Fitting a small helical binder to a cyanobacterial universal stress protein

A phenylalanine sits on a loop of our target, a universal stress protein from Cyanophyceae. Around it lie a helix bearing leucines and a tryptophan, and a strand carrying a methionine. The starting design, a 79-residue minibinder, lays its first two helices across this patch.

The target sequence is: MMYKKILVALASTDDCQTLFPKALTIAKQNNSLLKLFHCINTEVYFTPYGTFTTEEVTQLLPQWQDSLEGEQQQTKQWLTEYTQKAFSEGVTAEWDCTMGNPSSSIVKLAKNWEADLIIIGRRGLTGLEEMLLGSVSNYVVHHANCSVLLIQ

The starting binder is: DEITKKNVKFAIEILRQMLENAMDLEKTQKKIKKMVEILIEVAEKISDPKTKEEMLEQLIEFLNYVEKKQKEQRKKKNQ

Structure prediction before any mutation:
């Protein structure tokens, strides 16, 4: 039996429409455990060193906090919804959500959870047309210790 | 003061998550240390001395945690 533990990396609700149905089909065929994963990318908020003054940080922190809290609540809601959808179709599923860098978070979770397969979109949220792979999918393909399925 | 306290605690939690999930630990630690220096300046502006002391202690504790993770990473590289 192939693919006992499948990690599905979801970057957006668009991924839920494209990746989840295919992940669900594979899980049914293999009696797999699904883990639905989203990483809230926080590096864009806190990575500019030498760019912000103390006054700018003081003004931006409340806005960043409100934005991230909202994103966390929305993420929990749709991950829970899709986990329940998997259960309704006879697939055991769980979800996880982290903050930080999406690329390393996916690889780290796959290793720690011992995933047999990572399912990920070919391109990230930017969807830049000139790129064969998004930055997240490119990193995962090069660093994952298990099989990776890229879905368009 | 309470809004500032909430914002500092929130920032510490996010920086901790960034550290745990860093692609380049040394580069991320450098950025985190600079952000903590800014947060110390923010906390120094807190009016209530007890709240100010509490926030500064949490920031110092977090800096110690970052240095501990850095030392652990260097040990792994040297082995």
């Amino acid at each position: 039996m192939m693919y006992k533990k499948i990690l599905v990396a979801l970057a957006s609700t668009d991924d839920c429409q494209t990746l989840f149905p295919k992940a669900l089909t594979i899980a049914k065929q293999n009696n797999s455990l699904l883990k639905l994963f989203h990483c809230i990318n926080t590096e864009v908020y806190f990575t500019p060193y030498g760019t912000f003054t103390t006054e700018e940080v003081t003004q931006l922190l409340p806005q960043w906090q409100d934005s991230l809290e909202g994103e966390q609540q929305q993420t929990k809601q749709w991950l829970t919804e899709y986990t329940q959808k998997a259960f309704s179709e006879g697939v055991t599923a769980e979800w996880d959500c982290t903050m930080g860098n999406p690329s390393s978070s996916i690889v780290k979770l796959a290793k720690n959870w011992e995933a047999d397969l990572i399912i990920i979109g070919r391109r990230g949220l930017t969807g830049l047309e000139e790129m064969l792979l998004g930055s997240v999918s490119n990193y995962v393909v090069h660093h994952a210790n298990c099989s990776v399925l890229l879905i368009q | 003061d309470e809004i500032t306290k909430k914002n500092v605690k929130f920032a510490i939690e996010i920086l901790r998550q960034m550290l745990e999930n860093a692609m380049d630990l040394e580069k991320t630690q450098k950025k985190i240390k600079k952000m903590v220096e800014i947060l110390i300046e923010v906390a120094e502006k807190i009016s209530d001395p007890k709240t100010k002391e509490e926030m500064l202690e949490q920031l110092i504790e977090f800096l110690n945690y970052v240095e501990k993770k850095q030392k652990e990473q260097r040990k792994k590289k040297n082995q």

Every structure and binding change here is a computational prediction, not an observation. Each variant edits the current lead, initially the starting design, and is compared with it.

What would you expect from Lys6Arg, Leu15Met and Gln17Ile together? These first-helix residues lie against the target's Gln65, Phe46 and Met99, respectively. Expect stronger binding, probably, and all three edits carry forward. Each new side chain keeps its partner, though the binder loses contacts elsewhere, including a backbone hydrogen bond to the target's Lys108. Isoleucine plausibly suits the greasy Met99 better than glutamine, but no edit can take sole credit.

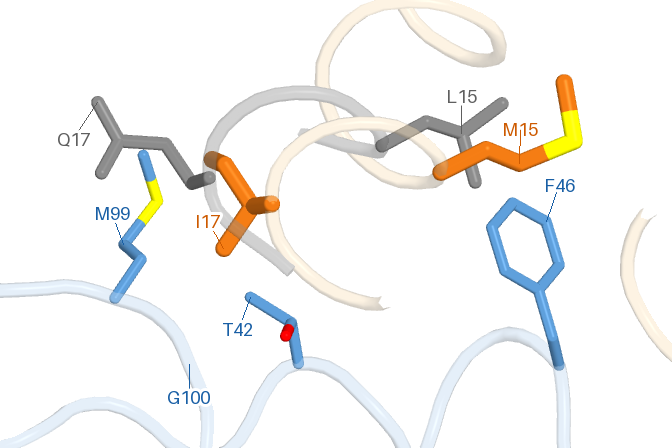
Gln17Ile and Leu15Met near the target's Thr42, Phe46 and Met99, with old side chains in gray, new ones in orange and target residues in blue. The close-ups each come from a single predicted structure, whose polar contacts are dashed; the text goes by what most predictions agree on, which may be fewer bonds.

What is the expected effect of Ile14Val with Glu41Asn? The binder's Ile14 nestles against the target's Thr42, Phe46 and Leu68, while its Glu41 hydrogen-bonds to the target's Thr54. The pair is expected to diminish binding sharply, and no reliable bound arrangement emerges. Both side chains get shorter, so either could fall short of its partners.

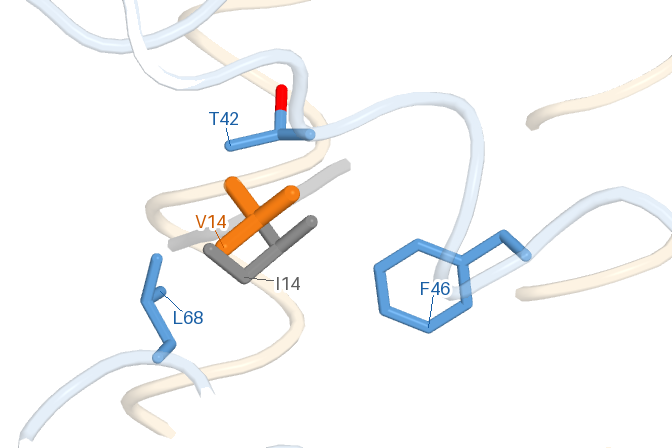
Ile14Val beside the target's Thr42, Phe46 and Leu68.

What's the verdict on Lys52Arg, at a third-helix position with no lasting target contact? Neutral: predicted binding is about the same, and the lead stays. Arginine keeps the positive charge and also stays clear of the target.

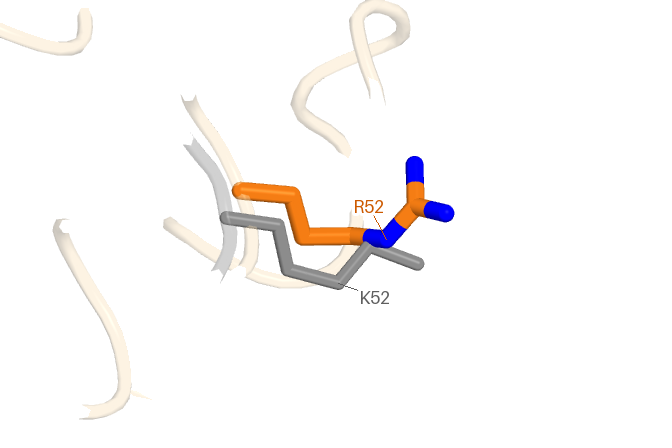
Lys52Arg, with no target residue near enough to draw.

What would you expect from Val42Ile, where the second-helix valine only grazes the target's Thr54 and Thr58? Expect tighter binding; this becomes the current lead. Isoleucine settles against the target's Thr54 and Val57, its extra carbon probably closing a small gap.

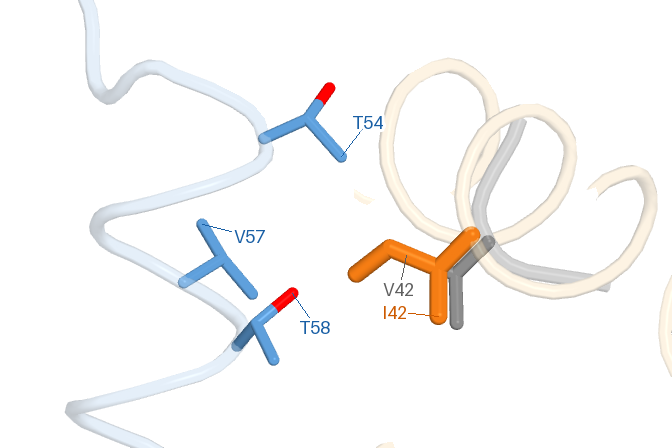
Val42Ile beside the target's Thr54, Val57 and Thr58.

What should Ile17Met do, given that the isoleucine now touches the target's Thr42 and Met99? It is expected to diminish binding, so Ile17 stays. Methionine keeps Met99 but loses Thr42, and hydrogen bonds gained elsewhere don't compensate. A compact, branched side chain may fit here better than a long, flexible one.

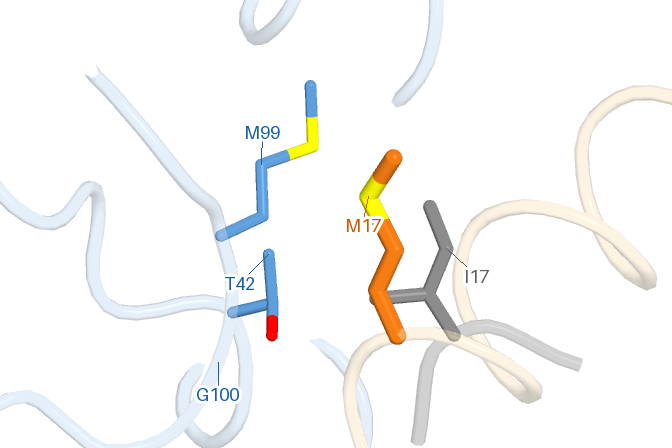
Ile17Met near the target's Thr42, Met99 and Gly100.

And the verdict on Leu39Gln, when this second-helix leucine only brushes the target's Leu61? Strongly unfavourable: predicted binding is far weaker, with no dependable placement on the target. So light a contact hardly explains that. The leucine may support the binder's own helix packing, which a polar amide could upset.

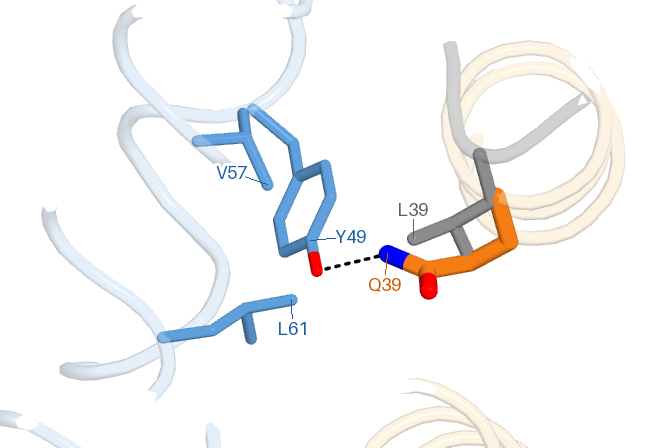
Leu39Gln near the target's Tyr49, Val57 and Leu61.

What would you expect from Ala11Leu, Ile38Phe and Ile42Glu? The alanine meets the target's Leu61, and both isoleucines rest on its Thr54 and Val57. Expect much weaker binding, with the complex left uncertain. Added bulk could crowd the interface, and a charge beside valine could be costly, but these effects can't be separated.

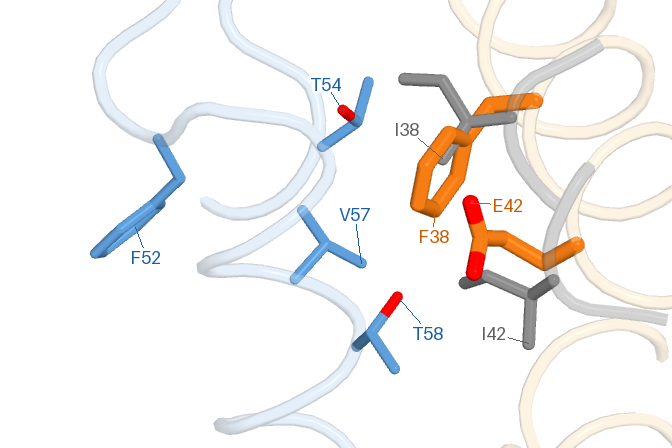
Ile38Phe and Ile42Glu near the target's Phe52, Thr54, Val57 and Thr58.

What is the likely effect of Asn21Thr with Lys31Gly? The asparagine, at the end of the first helix, touches the target's Gly100, and the second-helix lysine touches its Pro48. The pair is expected to enhance binding and joins the lead. Thr21 lies against the target's Gly100 and Asn101, hydrogen-bonds to the Asn101 backbone, and uses its own backbone to bond with the target's Ser104. Gly31 only skims the target's Pro48 and Tyr49, while the binder's Met18 and Lys27 gain contact with those residues, respectively. Better polar anchoring, more room for the target loop, or both could be responsible.

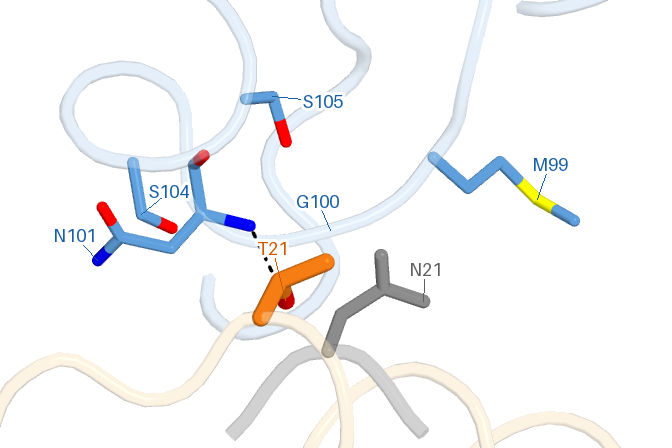
Asn21Thr beside the target's Gly100, Asn101 and Ser104.

What's the verdict on Met18Glu, where the first-helix methionine spans the target's Thr42, Phe46, Pro48 and Tyr49? Unfavourable, with weaker predicted binding. Glutamate keeps only Thr42 and Phe46, and the binder's second helix loses contacts with the target's Tyr49 and Phe52. A carboxylate is probably a poor match for this ring-rich loop.

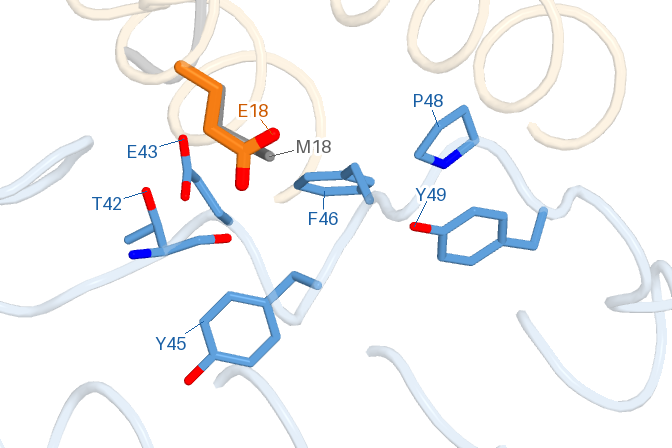
Met18Glu among the target's Thr42, Phe46, Pro48 and Tyr49.

What would you expect from Thr21Ile with Lys27Leu? The threonine is hydrogen-bonded to the target's Asn101 backbone, and the lysine leans on its Tyr49. Expect a large drop in binding, with no convincing bound structure. Isoleucine lacks threonine's hydroxyl, a plausible cause, though the leucine may contribute.

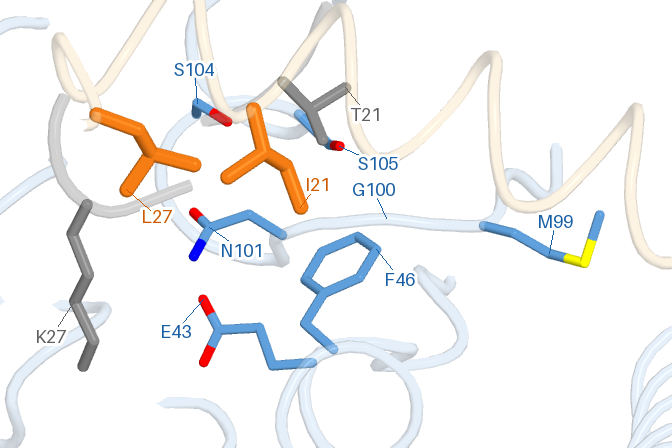
Thr21Ile and Lys27Leu near the target's Phe46, Asn101 and Ser104.

What should Phe10Leu, Ile14Phe and Met18Lys do together? All three binder residues touch the target's Phe46. Phe10 also reaches its Leu61, Trp64, Gln65 and Leu68, Ile14 its Thr42, Leu68 and Met99, and Met18 its Thr42, Pro48 and Tyr49. They are expected to diminish binding greatly, and the binder finds no trustworthy position. Moving the aromatic ring and adding a charge probably disrupts the central hydrophobic fit.

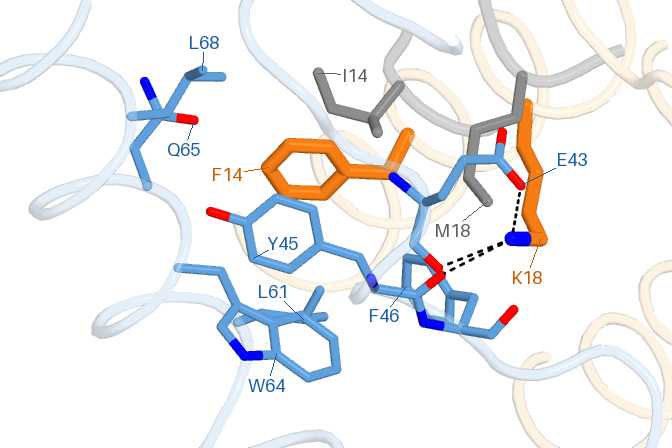
Ile14Phe and Met18Lys near the target's Phe46, Trp64 and Leu68.

What's the verdict on Asp1Pro, at a terminal residue with no stable target contact? Favourable: predicted binding improves, and the proline is kept. It only grazes the target's Thr58, but the binder's Ile3 now rests on that threonine and its Asn7 hydrogen-bonds to the target's Gln65. The binder's Glu41 trades its hydrogen bond to the target's Thr54 for packing. The benefit looks indirect, perhaps from a stiffer approach to the first helix.

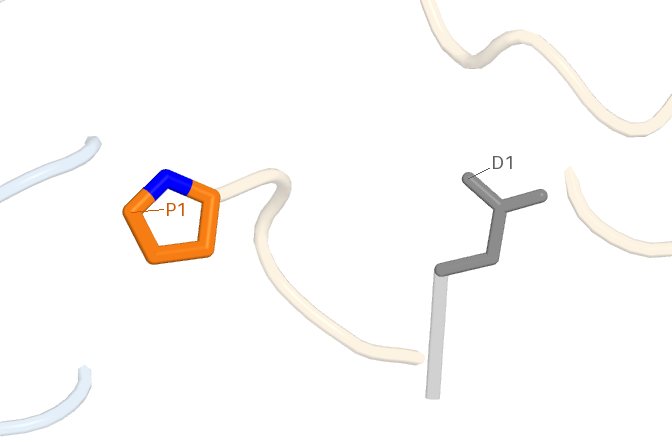
Asp1Pro, with the old binder laid onto the new pose and no target residue near enough to draw.

What would you expect from Glu13Gln, Asp24Arg and Gly31Ser? The glutamate brushes the target's Met99, the loop aspartate has no consistent partner, and the glycine skims the target's Pro48. Expect weaker binding, likely. Gln13 still only brushes Met99, and Ser31 presses on Pro48. Arg24 hydrogen-bonds to the target's Ser104 but sits near its positive Lys108, and the binder's Lys27 loses the target's Tyr49. Charge repulsion or crowding of the loop could outweigh the new bond.

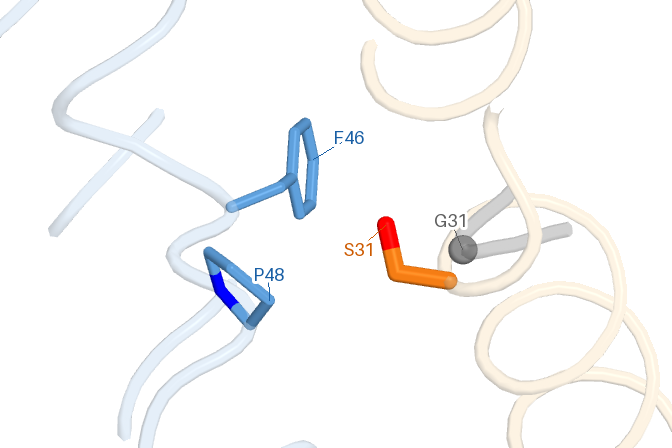
Gly31Ser beside the target's Phe46 and Pro48.

What is the expected effect of Glu13Ile with Ile38Thr? The glutamate lightly touches the target's Met99, and the isoleucine covers its Phe52, Thr54 and Val57. They are expected to have little effect, so the lead stands. Ile13 makes no lasting contact, Thr38 loses Phe52, and the binder's Ile14 slips off the target's Leu68. Apparently those contacts can be spared here.

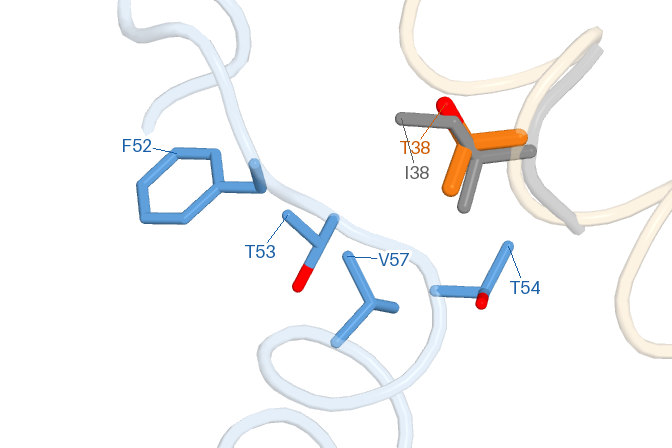
Ile38Thr near the target's Phe52, Thr54 and Val57.

What's the verdict on Ile38Thr alone, against the same target residues? Neutral: predicted binding is essentially unchanged, and Ile38 stays. Threonine again keeps Thr54 and Val57 but not Phe52. It branches like isoleucine, which may preserve the packing that matters.

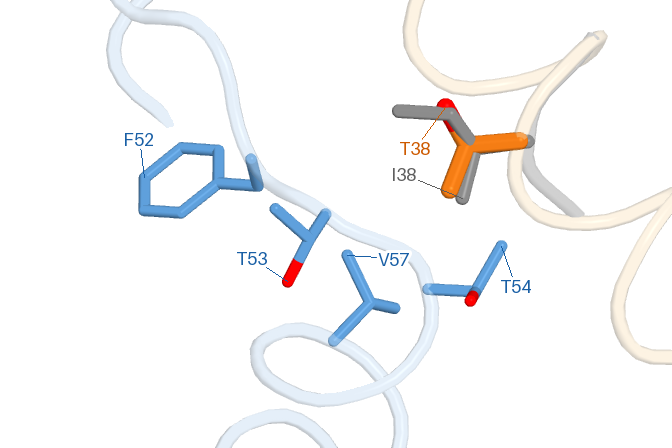
Ile38Thr on its own, with the target's Phe52, Thr54 and Val57.

What would you expect from Met35Ser, where the second-helix methionine bridges the target's Phe46, Phe52 and Val57? Expect weaker binding. Serine retains only Phe46, and the binder's Ala11 loses touch with that ring. A short polar side chain probably leaves this hydrophobic space underfilled.

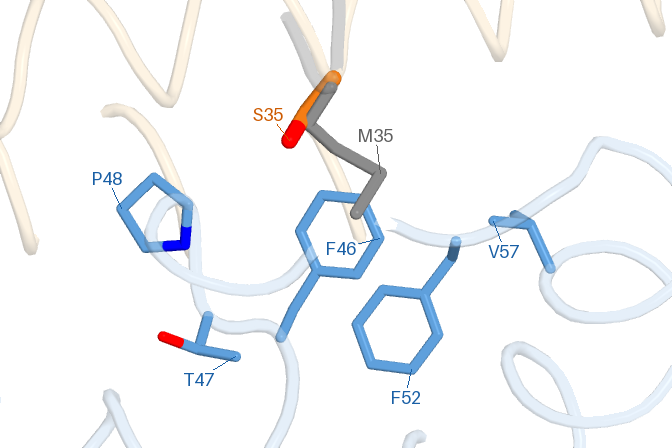
Met35Ser among the target's Phe46, Phe52 and Val57.

What should Leu39Gln do in the current lead, where the leucine grazes the target's Val57 and Leu61? It is expected to diminish binding severely. Glutamine makes the same faint contacts, and the binder's Glu41 regains its hydrogen bond to the target's Thr54. But the binder's Ile3, Arg6 and Asn7 lose their respective links to the target's Thr58, Glu69 and Gln65. Such distant losses suggest that the leucine helps position the first helix.

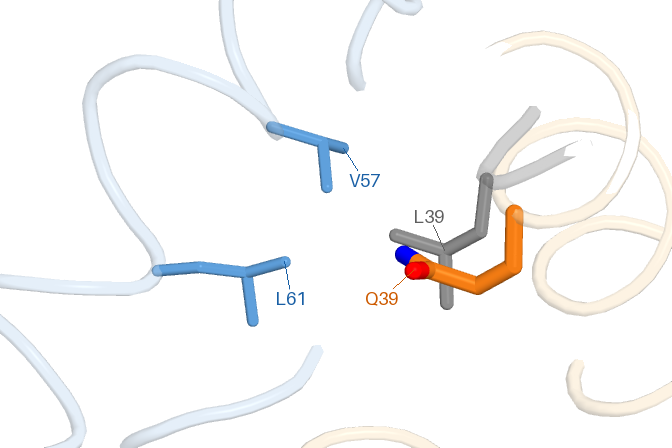
Leu39Gln beside the target's Val57 and Leu61.

What's the verdict on Asn7Leu with Thr28Leu? The asparagine touches the target's Leu61 and Pro62 and hydrogen-bonds to its Gln65, while the threonine hydrogen-bonds to its Tyr49. Very unfavourable, with far weaker predicted binding. Leu7 keeps the packing and Leu28 brushes the target's Pro48, but both hydrogen bonds vanish, and the binder's Ile42 leaves the target's Val57. Leucine cannot serve these polar partners, which probably accounts for some of the loss.

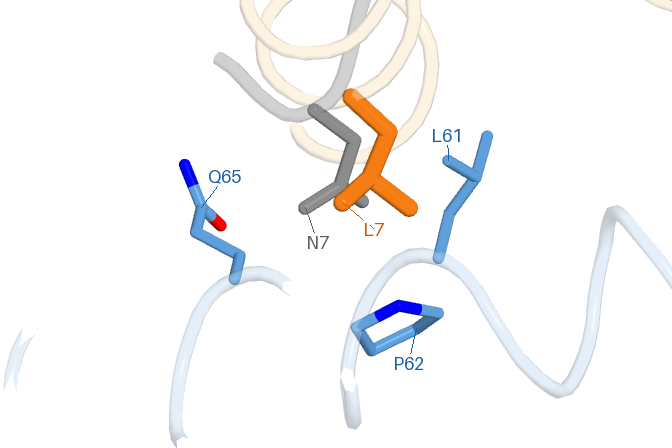
Asn7Leu beside the target's Leu61, Pro62 and Gln65.

What would you expect from Arg6Met, Thr28Val and Ile42Asn? The arginine forms a salt bridge with the target's Glu69, the threonine bonds to its Tyr49, and the isoleucine sits on its Thr54 and Val57. Expect much weaker binding. Met6 and Val28 merely graze the target's Gln65 and Glu43, respectively. Asn42 hydrogen-bonds to the target's Thr58 and Thr54 backbone but gives up Val57. The new bonds apparently cannot repay the lost salt bridge, tyrosine bond and hydrophobic contact.

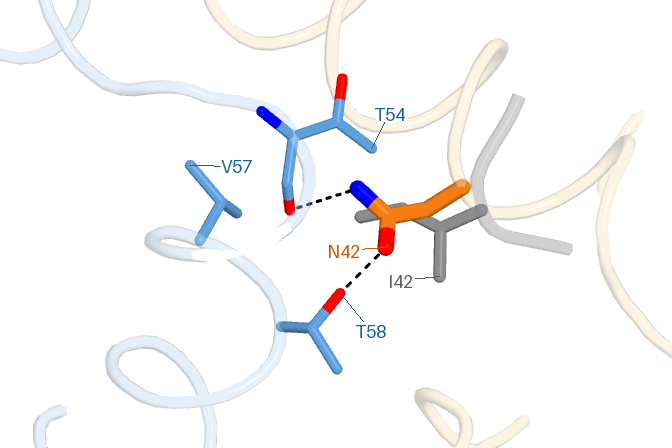
Ile42Asn beside the target's Thr54, Val57 and Thr58.

The best design overall is the Asp1Pro variant, which also carries Lys6Arg, Leu15Met, Gln17Ile, Asn21Thr, Lys31Gly and Val42Ile. Its modelled interface is confident, and its predicted binding is far better than the starting design's.

Its sequence is: PEITKRNVKFAIEIMRIMLETAMDLEKTQKGIKKMVEILIEIAEKISDPKTKEEMLEQLIEFLNYVEKKQKEQRKKKNQ

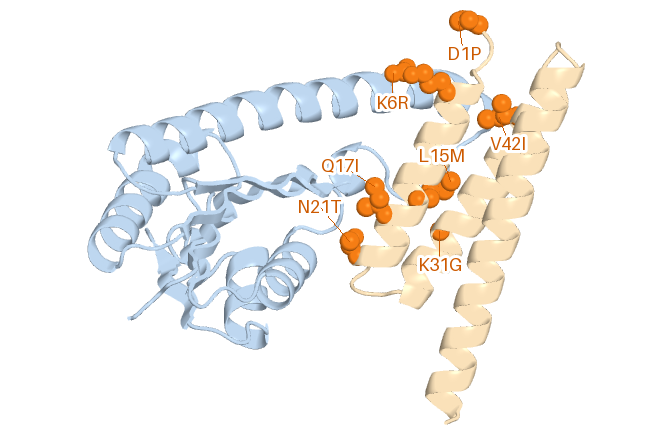
The final complex, with the target in pale blue, the binder in pale orange and side chains that differ from the start as orange spheres.

What does this target want? The predictions favor a fitted hydrophobic surface around its Phe46 and the neighbouring helix, supplied by the binder's Phe10, Ala11, Ile14, Met15, Met18 and Met35. Single edits support methionine at binder positions 18 and 35, isoleucine at 17 and 42, proline at 1, and leucine at 39 despite its faint contact. Binder position 38 accepts isoleucine or threonine.

Around that core, they favor polar partners: the binder's Arg6 for the target's Glu69, Asn7 for its Gln65, Thr21 for its Asn101 backbone and Thr28 for its Tyr49. That evidence comes from grouped edits, so it is less certain. They argue against putting charged or small polar side chains into the core, replacing the rim's hydrogen-bonding residues with greasy ones and, more tentatively, adding bulk at binder positions 11, 14 and 38 or positive charge near the target's Lys108.